# Mutating a minibinder against a phage protein

The target is a phage protein, or possibly one domain of it.

Target sequence: MSNYSDLFQIIKIRVCQNNDFPTYSLAGTNNYRASQVWYRIGQIFTLECVLAEYRRCCSSDYYLLDNEKALHHLIFQITKWKLEDIRGLSLNDSLFIISDRLKPDYMPAEAAQFLRSLKLPVNHYSVDDFSEADWDPRENSVFL

Starting binder sequence: SFERILRNLSPEGRRALAEKNRRAAEYHQAKDAFEAVDEDDEDFERLEAELIAAFILYDEAEQNWHKYVLANA

Predicted structure:
């Protein structure tokens, strides 16, 4: 029994709802749209696990990098941009900027193993049209 | 917060978690069975239908469990 399974499932439901895709269409034989949806779910799950590890490493007793603050802090470390500009970034631009960190090496080993065990399909299609609401760190934090 | 919820499950919470775990196991069994055959197998369509049904039931159990967790967060 793992909080990663619950986290993955809430992300799956949210991504499907936000993007008008019935969840049952993810089961069975894959297709190009299901591949995009699985990829987006995996992308958001990876983001949360990477940020959870980042929070553990980089928060202090006197300042918690909760919710979106971890993402903004990571982007600041990479870019040195003004915080005002970082806070104005879209989710998709933020993912672009941190793309080198969206890897199993930067998440807890248990989370990486969970994600590998899912055997998510390969996706060759852009997900740039997916909703910015796919990432809800406040709701996700319940399972982290 | 999640650990606190798990330590303090009501009877409703225990039932929701048990149902979620049962449906997850059934889903994984159906997934393994479907992935063990190829498109040429005479059981392909039946196993796919069983996987879809298990997926739906697992999603429903997860949503019910999520509602409990969020209400007690």
């Amino acid at each position: 029994m793992s909080n990663y399974s619950d986290l993955f499932q809430i992300i799956k439901i949210r991504v499907c709802q936000n993007n008008d895709f019935p969840t049952y269409s993810l089961a069975g034989t894959n297709n190009y749209r299901a591949s995009q949806v699985w990829y987006r779910i995996g992308q958001i799950f990876t983001l949360e696990c990477v940020l959870a590890e980042y929070r553990r490493c980089c928060s202090s007793d006197y300042y918690l990098l909760d919710n979106e603050k971890a993402l903004h802090h990571l982007i600041f470390q990479i870019t040195k941009w003004k915080l005002e500009d970082i806070r104005g970034l879209s989710l998709n631009d933020s993912l672009f900027i941190i793309s080198d960190r969206l890897k199993p090496d930067y998440m807890p080993a248990e989370a990486a193993q969970f994600l590998r065990s899912l055997k998510l399909p390969v996706n060759h299609y852009s997900v740039d049209d997916f909703s910015e609401a796919d990432w809800d760190p406040r709701e996700n934090s319940v399972f982290l | 917060s999640f650990e606190r919820i798990l330590r303090n499950l009501s009877p409703e919470g225990r039932r929701a978690l048990a149902e979620k775990n049962r449906r997850a196991a059934e889903y994984h069994q159906a997934k393994d069975a479907f992935e063990a055959v190829d498109e040429d197998d005479e059981d392909f369509e039946r196993l796919e239908a069983e996987l879809i049904a298990a997926f739906i039931l697992y999603d429903e159990a997860e949503q019910n469990w999520h509602k409990y967790v969020l209400a007690n967060a």

All structures and binding outcomes here are computed predictions, not experimental measurements.

## 1. Q63R

Binder Gln63, in helix 3, rests against target Ile13. When Q63R is introduced into the starting design, predicted binding improves, and this variant becomes the running best. Arg63 touches the same Ile13 and forms no salt bridge, while binder Glu62 gains contact with target Asp6 and Ile13. These small shifts do not clearly explain the gain.

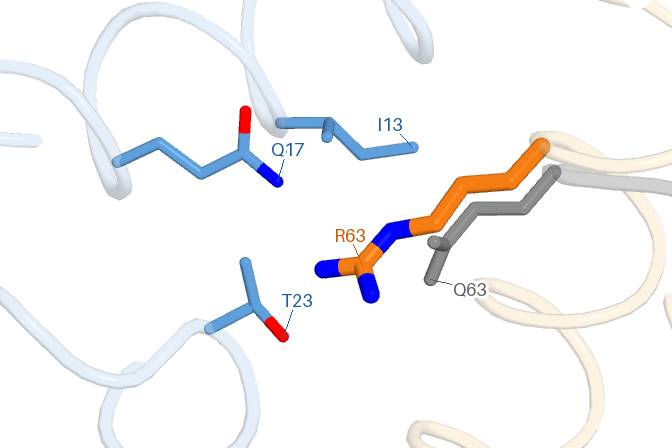
Q63R, with the old side chain in gray, the new one in orange, and target Ile13, Gln17 and Thr23 in blue. These views use one predicted model apiece and draw its polar contacts as dashes; a bond that most other predictions lack is treated as absent in the text.

## 2. R63K and V69E

In binder helix 3, Arg63 touches target Ile13, and Val69 meets target Val142 and Phe143. For this variant, predicted affinity falls sharply, and both mutations are dropped. No reliable pose emerges, so the new contacts are unknown. A carboxylate beside hydrophobic side chains is a plausible cause, but the effects of the two mutations cannot be separated.

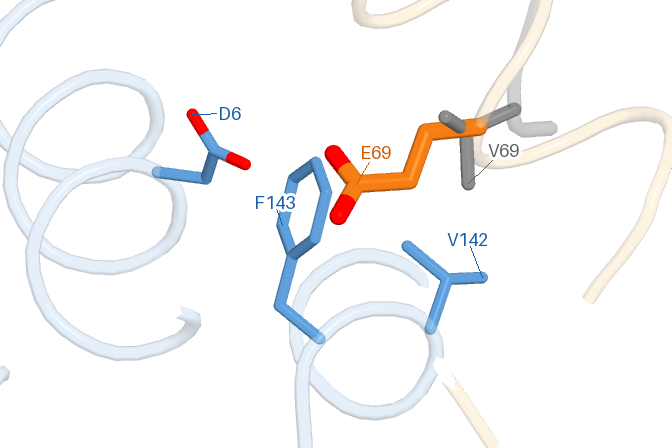
V69E overlaid on the earlier design's pose, with target Asp6, Val142 and Phe143.

## 3. A73M

Ala73, in the binder's terminal loop, only grazes target Val142. The prediction is that A73M leaves binding about the same, so alanine stays. Methionine meets Val142 more fully, but contact at a potentially mobile chain end may be worth little.

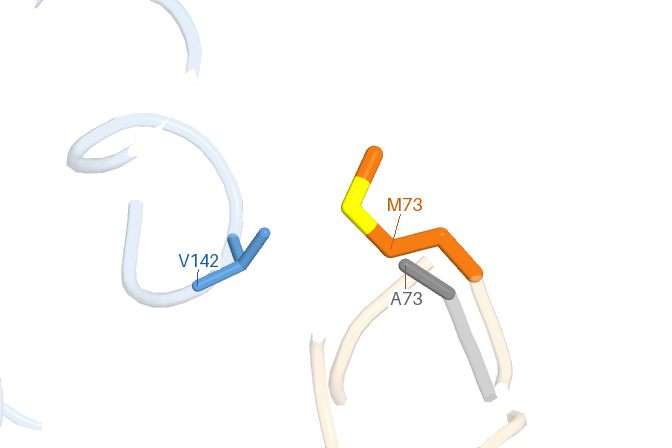
A73M beside target Val142.

## 4. F2R

Binder Phe2, in helix 1, lies against target Asn3 and Phe143. When F2R enters the running best, modelled binding weakens, and the mutation is discarded. Arg2 keeps Asn3 and forms a salt bridge with target Asp6, but loses Phe143. Binder Glu62 and Val69 also lose contacts. The new ion pair probably does not repay the lost packing.

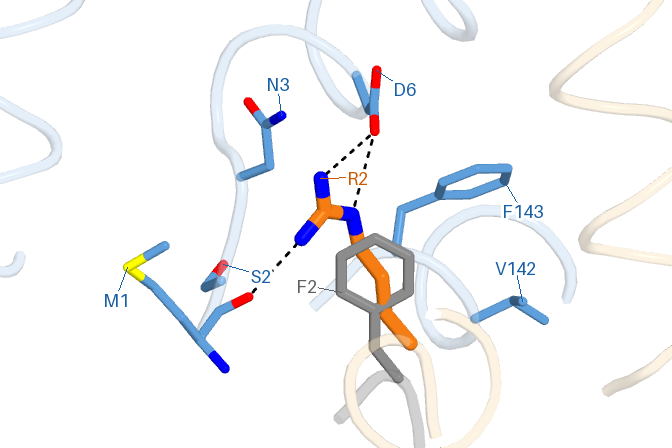
F2R with target residues including Asn3, Asp6 and Phe143.

## 5. F34W

Binder Phe34, in helix 2, covers Gly28 in a target loop. For the F34W variant, computed affinity stays level, and the running best is unchanged. The larger ring reaches target Thr29 as well, apparently to little effect here.

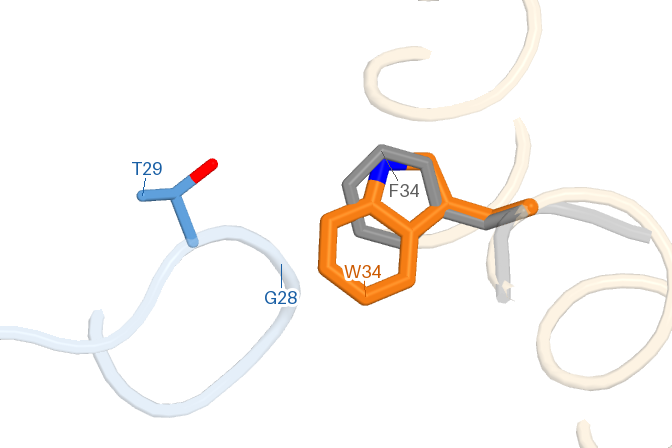
F34W beside target Gly28 and Thr29.

## 6. R63W

Binder Arg63 lies along target Ile13. R63W is expected to weaken binding, so arginine remains. Tryptophan still touches Ile13, and binder Leu70 gains contact with target Glu139, so the contacts do not explain the loss.

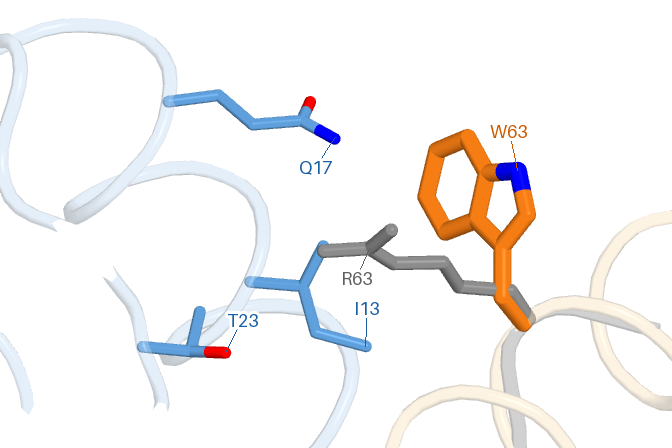
R63W with target Ile13, Gln17 and Thr23.

## 7. Y58F and D59S

In helix 3, binder Tyr58 touches target Gln9, while binder Asp59 forms a salt bridge with target Lys12 and a hydrogen bond with Thr23. When both mutations are introduced, predicted binding is essentially unchanged, and neither is kept. Neither Phe58 nor Ser59 holds a lasting contact, and the binder sits differently on the target. The new pose may compensate, so the original contacts are not necessarily dispensable.

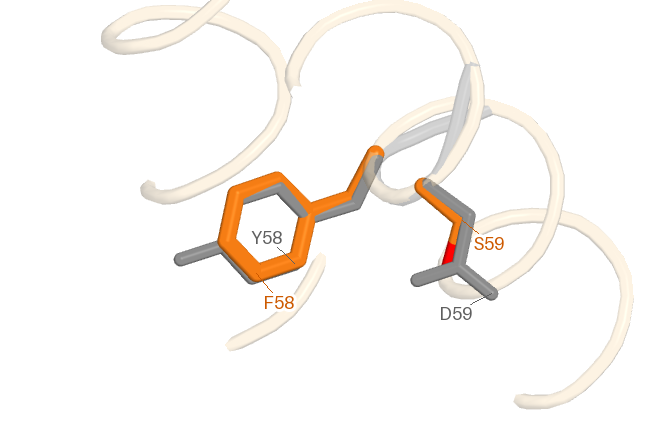
D59S and Y58F, with the old binder overlaid on the new pose and no target residue near enough to draw.

## 8. A16V and E62M

Binder Ala16, in helix 2, has no persistent target contact. Binder Glu62, in helix 3, touches target Asp6, Gln9 and Ile13, with its negative charge close to that of Asp6. For this variant, predicted affinity rises, and both mutations are carried forward.

Val16 still makes no regular contact. Met62 keeps the glutamate's neighbours and adds target Ile10 and Phe143, while binder Leu70 picks up target Glu139. Exchanging charge repulsion for hydrophobic packing is a likely explanation, although neither mutation is tested alone.

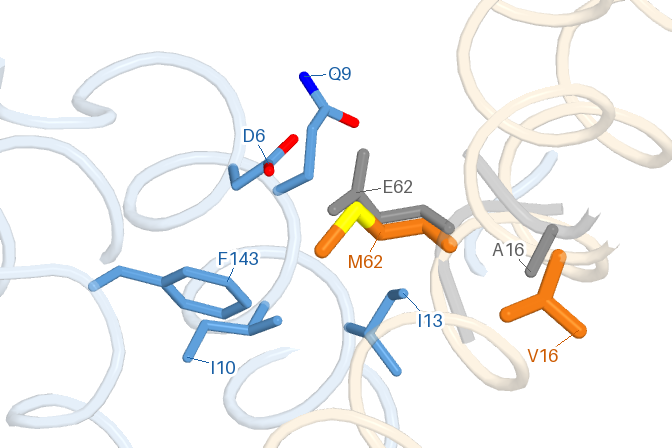
E62M and A16V with target Asp6, Gln9, Ile10, Ile13 and Phe143.

## 9. E3K

Binder Glu3, in helix 1, hydrogen-bonds to the backbone of target Met1. The prediction is that E3K makes little difference to binding, and it is not retained. Lys3 finds no stable partner, suggesting that the bond to the target's chain end contributes little.

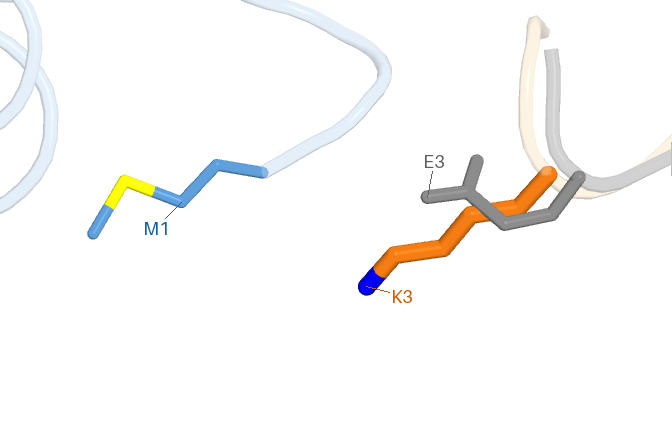
E3K near target Met1.

## 10. L51Q

Binder Leu51, in helix 3, sits against target Ala27. When L51Q is introduced, computed binding weakens, so leucine stays. Gln51 still touches Ala27 and hydrogen-bonds to its backbone, while binder Asp59 loses packing against target Thr23. The new bond may not cover the cost of removing water from a polar amide.

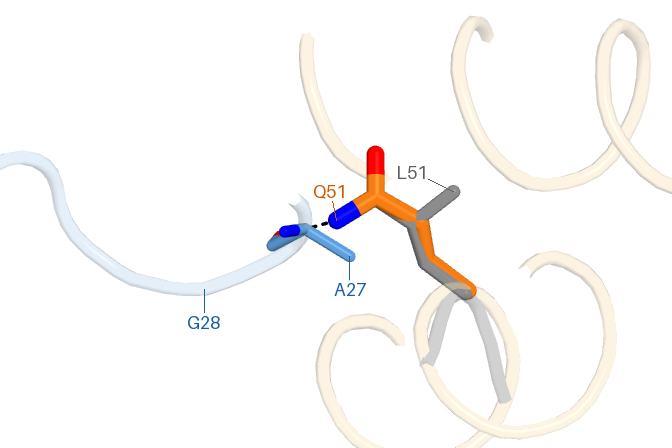
L51Q beside target Ala27 and Gly28.

## 11. F2L and R63D

Binder Phe2 touches target Asn3 and Phe143, and binder Arg63 touches target Ile13. For this variant, modelled affinity stays level, and neither mutation is adopted. Leu2 keeps only Phe143, and Asp63 scarcely reaches Ile13. A positive charge at position 63 seems not to be essential, although the two mutations could be offsetting each other.

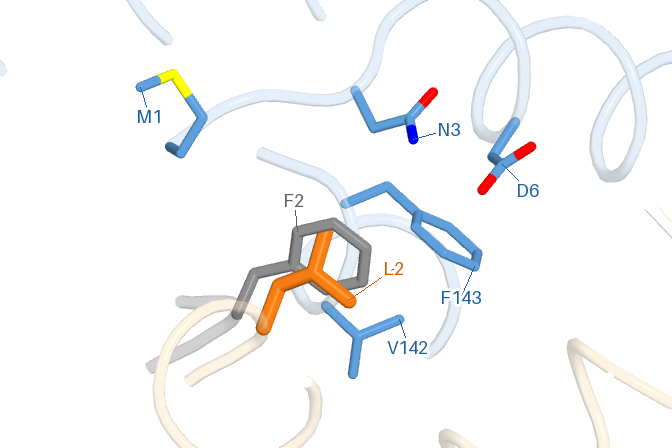
F2L with target residues including Asn3, Val142 and Phe143.

## 12. F2L and F34W

Binder Phe2 again starts against target Asn3 and Phe143, and binder Phe34 against target Gly28. Together, F2L and F34W are predicted to strengthen binding, and both join the running best. Leu2 holds Phe143, and Trp34 spans target Gly28 and Thr29, though binder Asp59 loses packing against target Thr23. F34W alone is about neutral in variant 5, but that background lacks Val16 and Met62, so the gain cannot be assigned to either mutation.

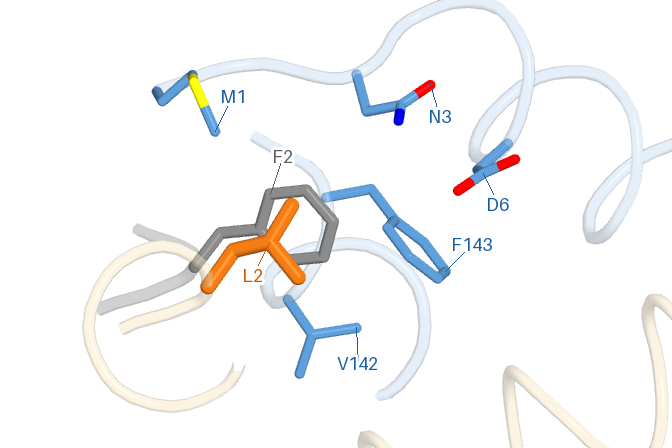
F2L among target Met1, Asn3, Asp6, Val142 and Phe143.

## 13. L70F

Binder Leu70, late in helix 3, contacts target Glu139 and Val142. When L70F is introduced, predicted binding weakens, and leucine is retained. Phe70 adds target Ile10 and Phe143, but contacts shift elsewhere: binder Lys20 loses its salt bridge with target Asp6, and binder Ile52 and Asp59 part from target Tyr24 and Ile13, respectively. The bulkier ring may disturb the fit along the interface.

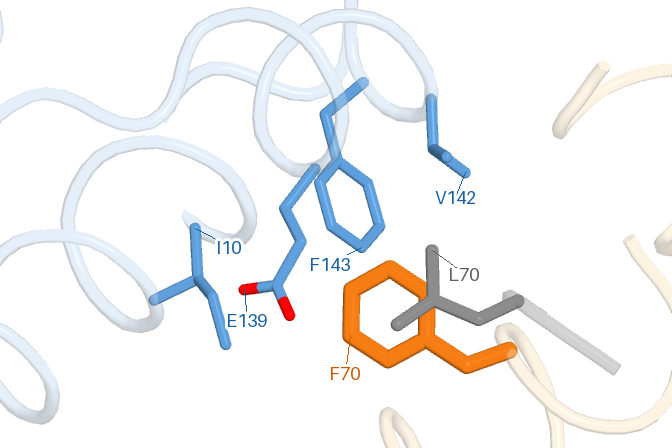
L70F with target Ile10, Glu139, Val142 and Phe143.

## 14. I52V

Binder Ile52, in helix 3, leans on target Tyr24. For the I52V variant, computed affinity holds level, and isoleucine stays. Valine also reaches Tyr24, so the extra carbon appears unimportant.

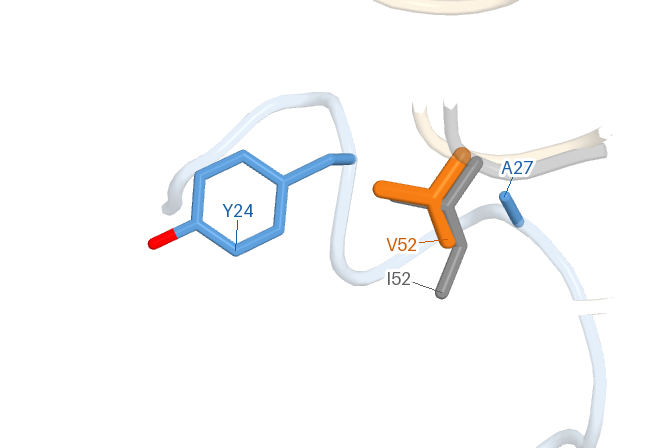
I52V beside target Tyr24 and Ala27.

## 15. Y58F and W65F

In helix 3, binder Tyr58 touches target Gln9, while binder Trp65 hydrogen-bonds to target Asp6 and lies against Phe143. This pair of mutations is expected to weaken binding and is dropped. Both new rings keep their packing partners, but the Asp6 bond disappears, and binder Val69 and Leu70 lose target Phe143 and Val142, respectively. Removing the indole's hydrogen-bond donor is a plausible cause, though Y58F may also contribute.

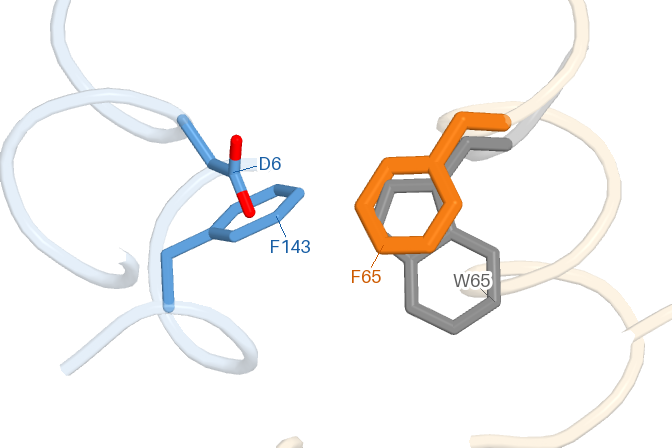
W65F with target Asp6 and Phe143.

## 16. F55D

Binder Phe55, in helix 3, nestles among target Lys12, Thr23, Tyr24, Leu26 and Ala27. When F55D is introduced, modelled binding improves, and the variant becomes the running best. Asp55 keeps Ala27, forms a salt bridge with Lys12 and hydrogen-bonds to the Tyr24 backbone. A site offering a positive charge and a backbone donor probably suits a carboxylate better than a ring, even though the ring touches more residues.

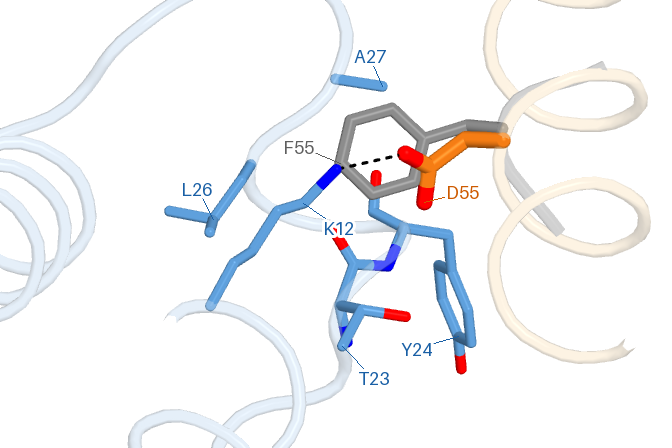
F55D with target Lys12, Thr23, Tyr24, Leu26 and Ala27.

## 17. K20M

Binder Lys20, in helix 2, forms a salt bridge with target Asp6. For the K20M variant, predicted affinity falls steeply, so lysine remains. Met20 merely brushes Asp6. Binder Asp55 loses its bond to target Tyr24, and binder Met62 and Trp65 both lose target Phe143. Such widespread losses suggest that the salt bridge helps seat the whole binder.

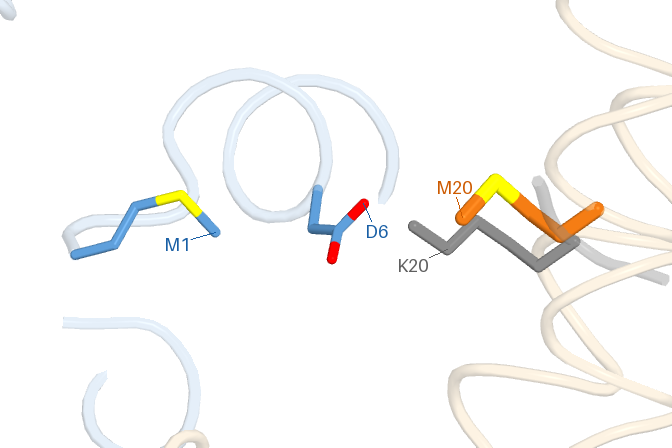
K20M near target Met1 and Asp6.

## The resulting design and what the target favors

The best design overall is variant 16, carrying F2L, A16V, F34W, F55D, E62M and Q63R. It is predicted to bind far better than the starting design, and its interface is modelled with confidence.

Final sequence: SLERILRNLSPEGRRVLAEKNRRAAEYHQAKDAWEAVDEDDEDFERLEAELIAADILYDEAMRNWHKYVLANA

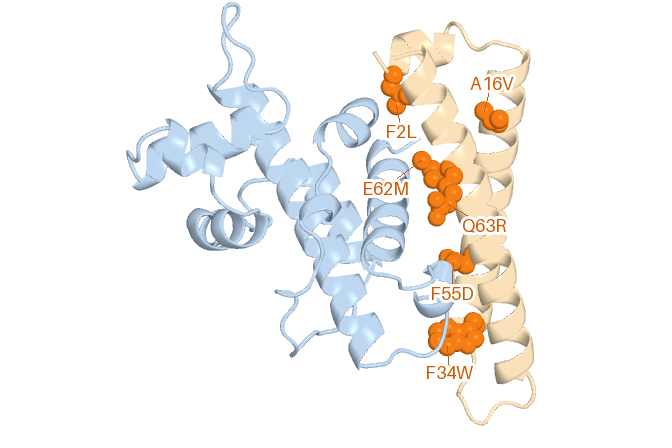
The final complex, with the target in pale blue, the binder in pale orange, and side chains that differ from the start as orange spheres.

Binder helix 3 carries most of the interface. Against target Ile10, Ile13, Val142 and Phe143, the predictions favor designs with moderately sized hydrophobic side chains: binder Leu2, Met62, Val69 and Leu70. Binder Arg63 fares better than glutamine or tryptophan, for unclear reasons. Along target Tyr24 to Thr29, the favored binder has leucine at 51, isoleucine or valine at 52, and an aromatic ring at 34. Binder Glu48, Ile56 and His66 also contact the target but are untested.

The predictions also favor well-placed polar partners. Target Asp6 calls for a positive charge at binder position 20, and probably a hydrogen-bond donor at 65 and no negative charge at 62. Target Lys12 and the Tyr24 backbone favor aspartate at binder position 55. The changes to avoid in the binder are removing the charge of Lys20, placing bulky rings at 63 or 70, and putting polar or charged residues at 2, 51 and possibly 69, even when they offer a new salt bridge or hydrogen bond.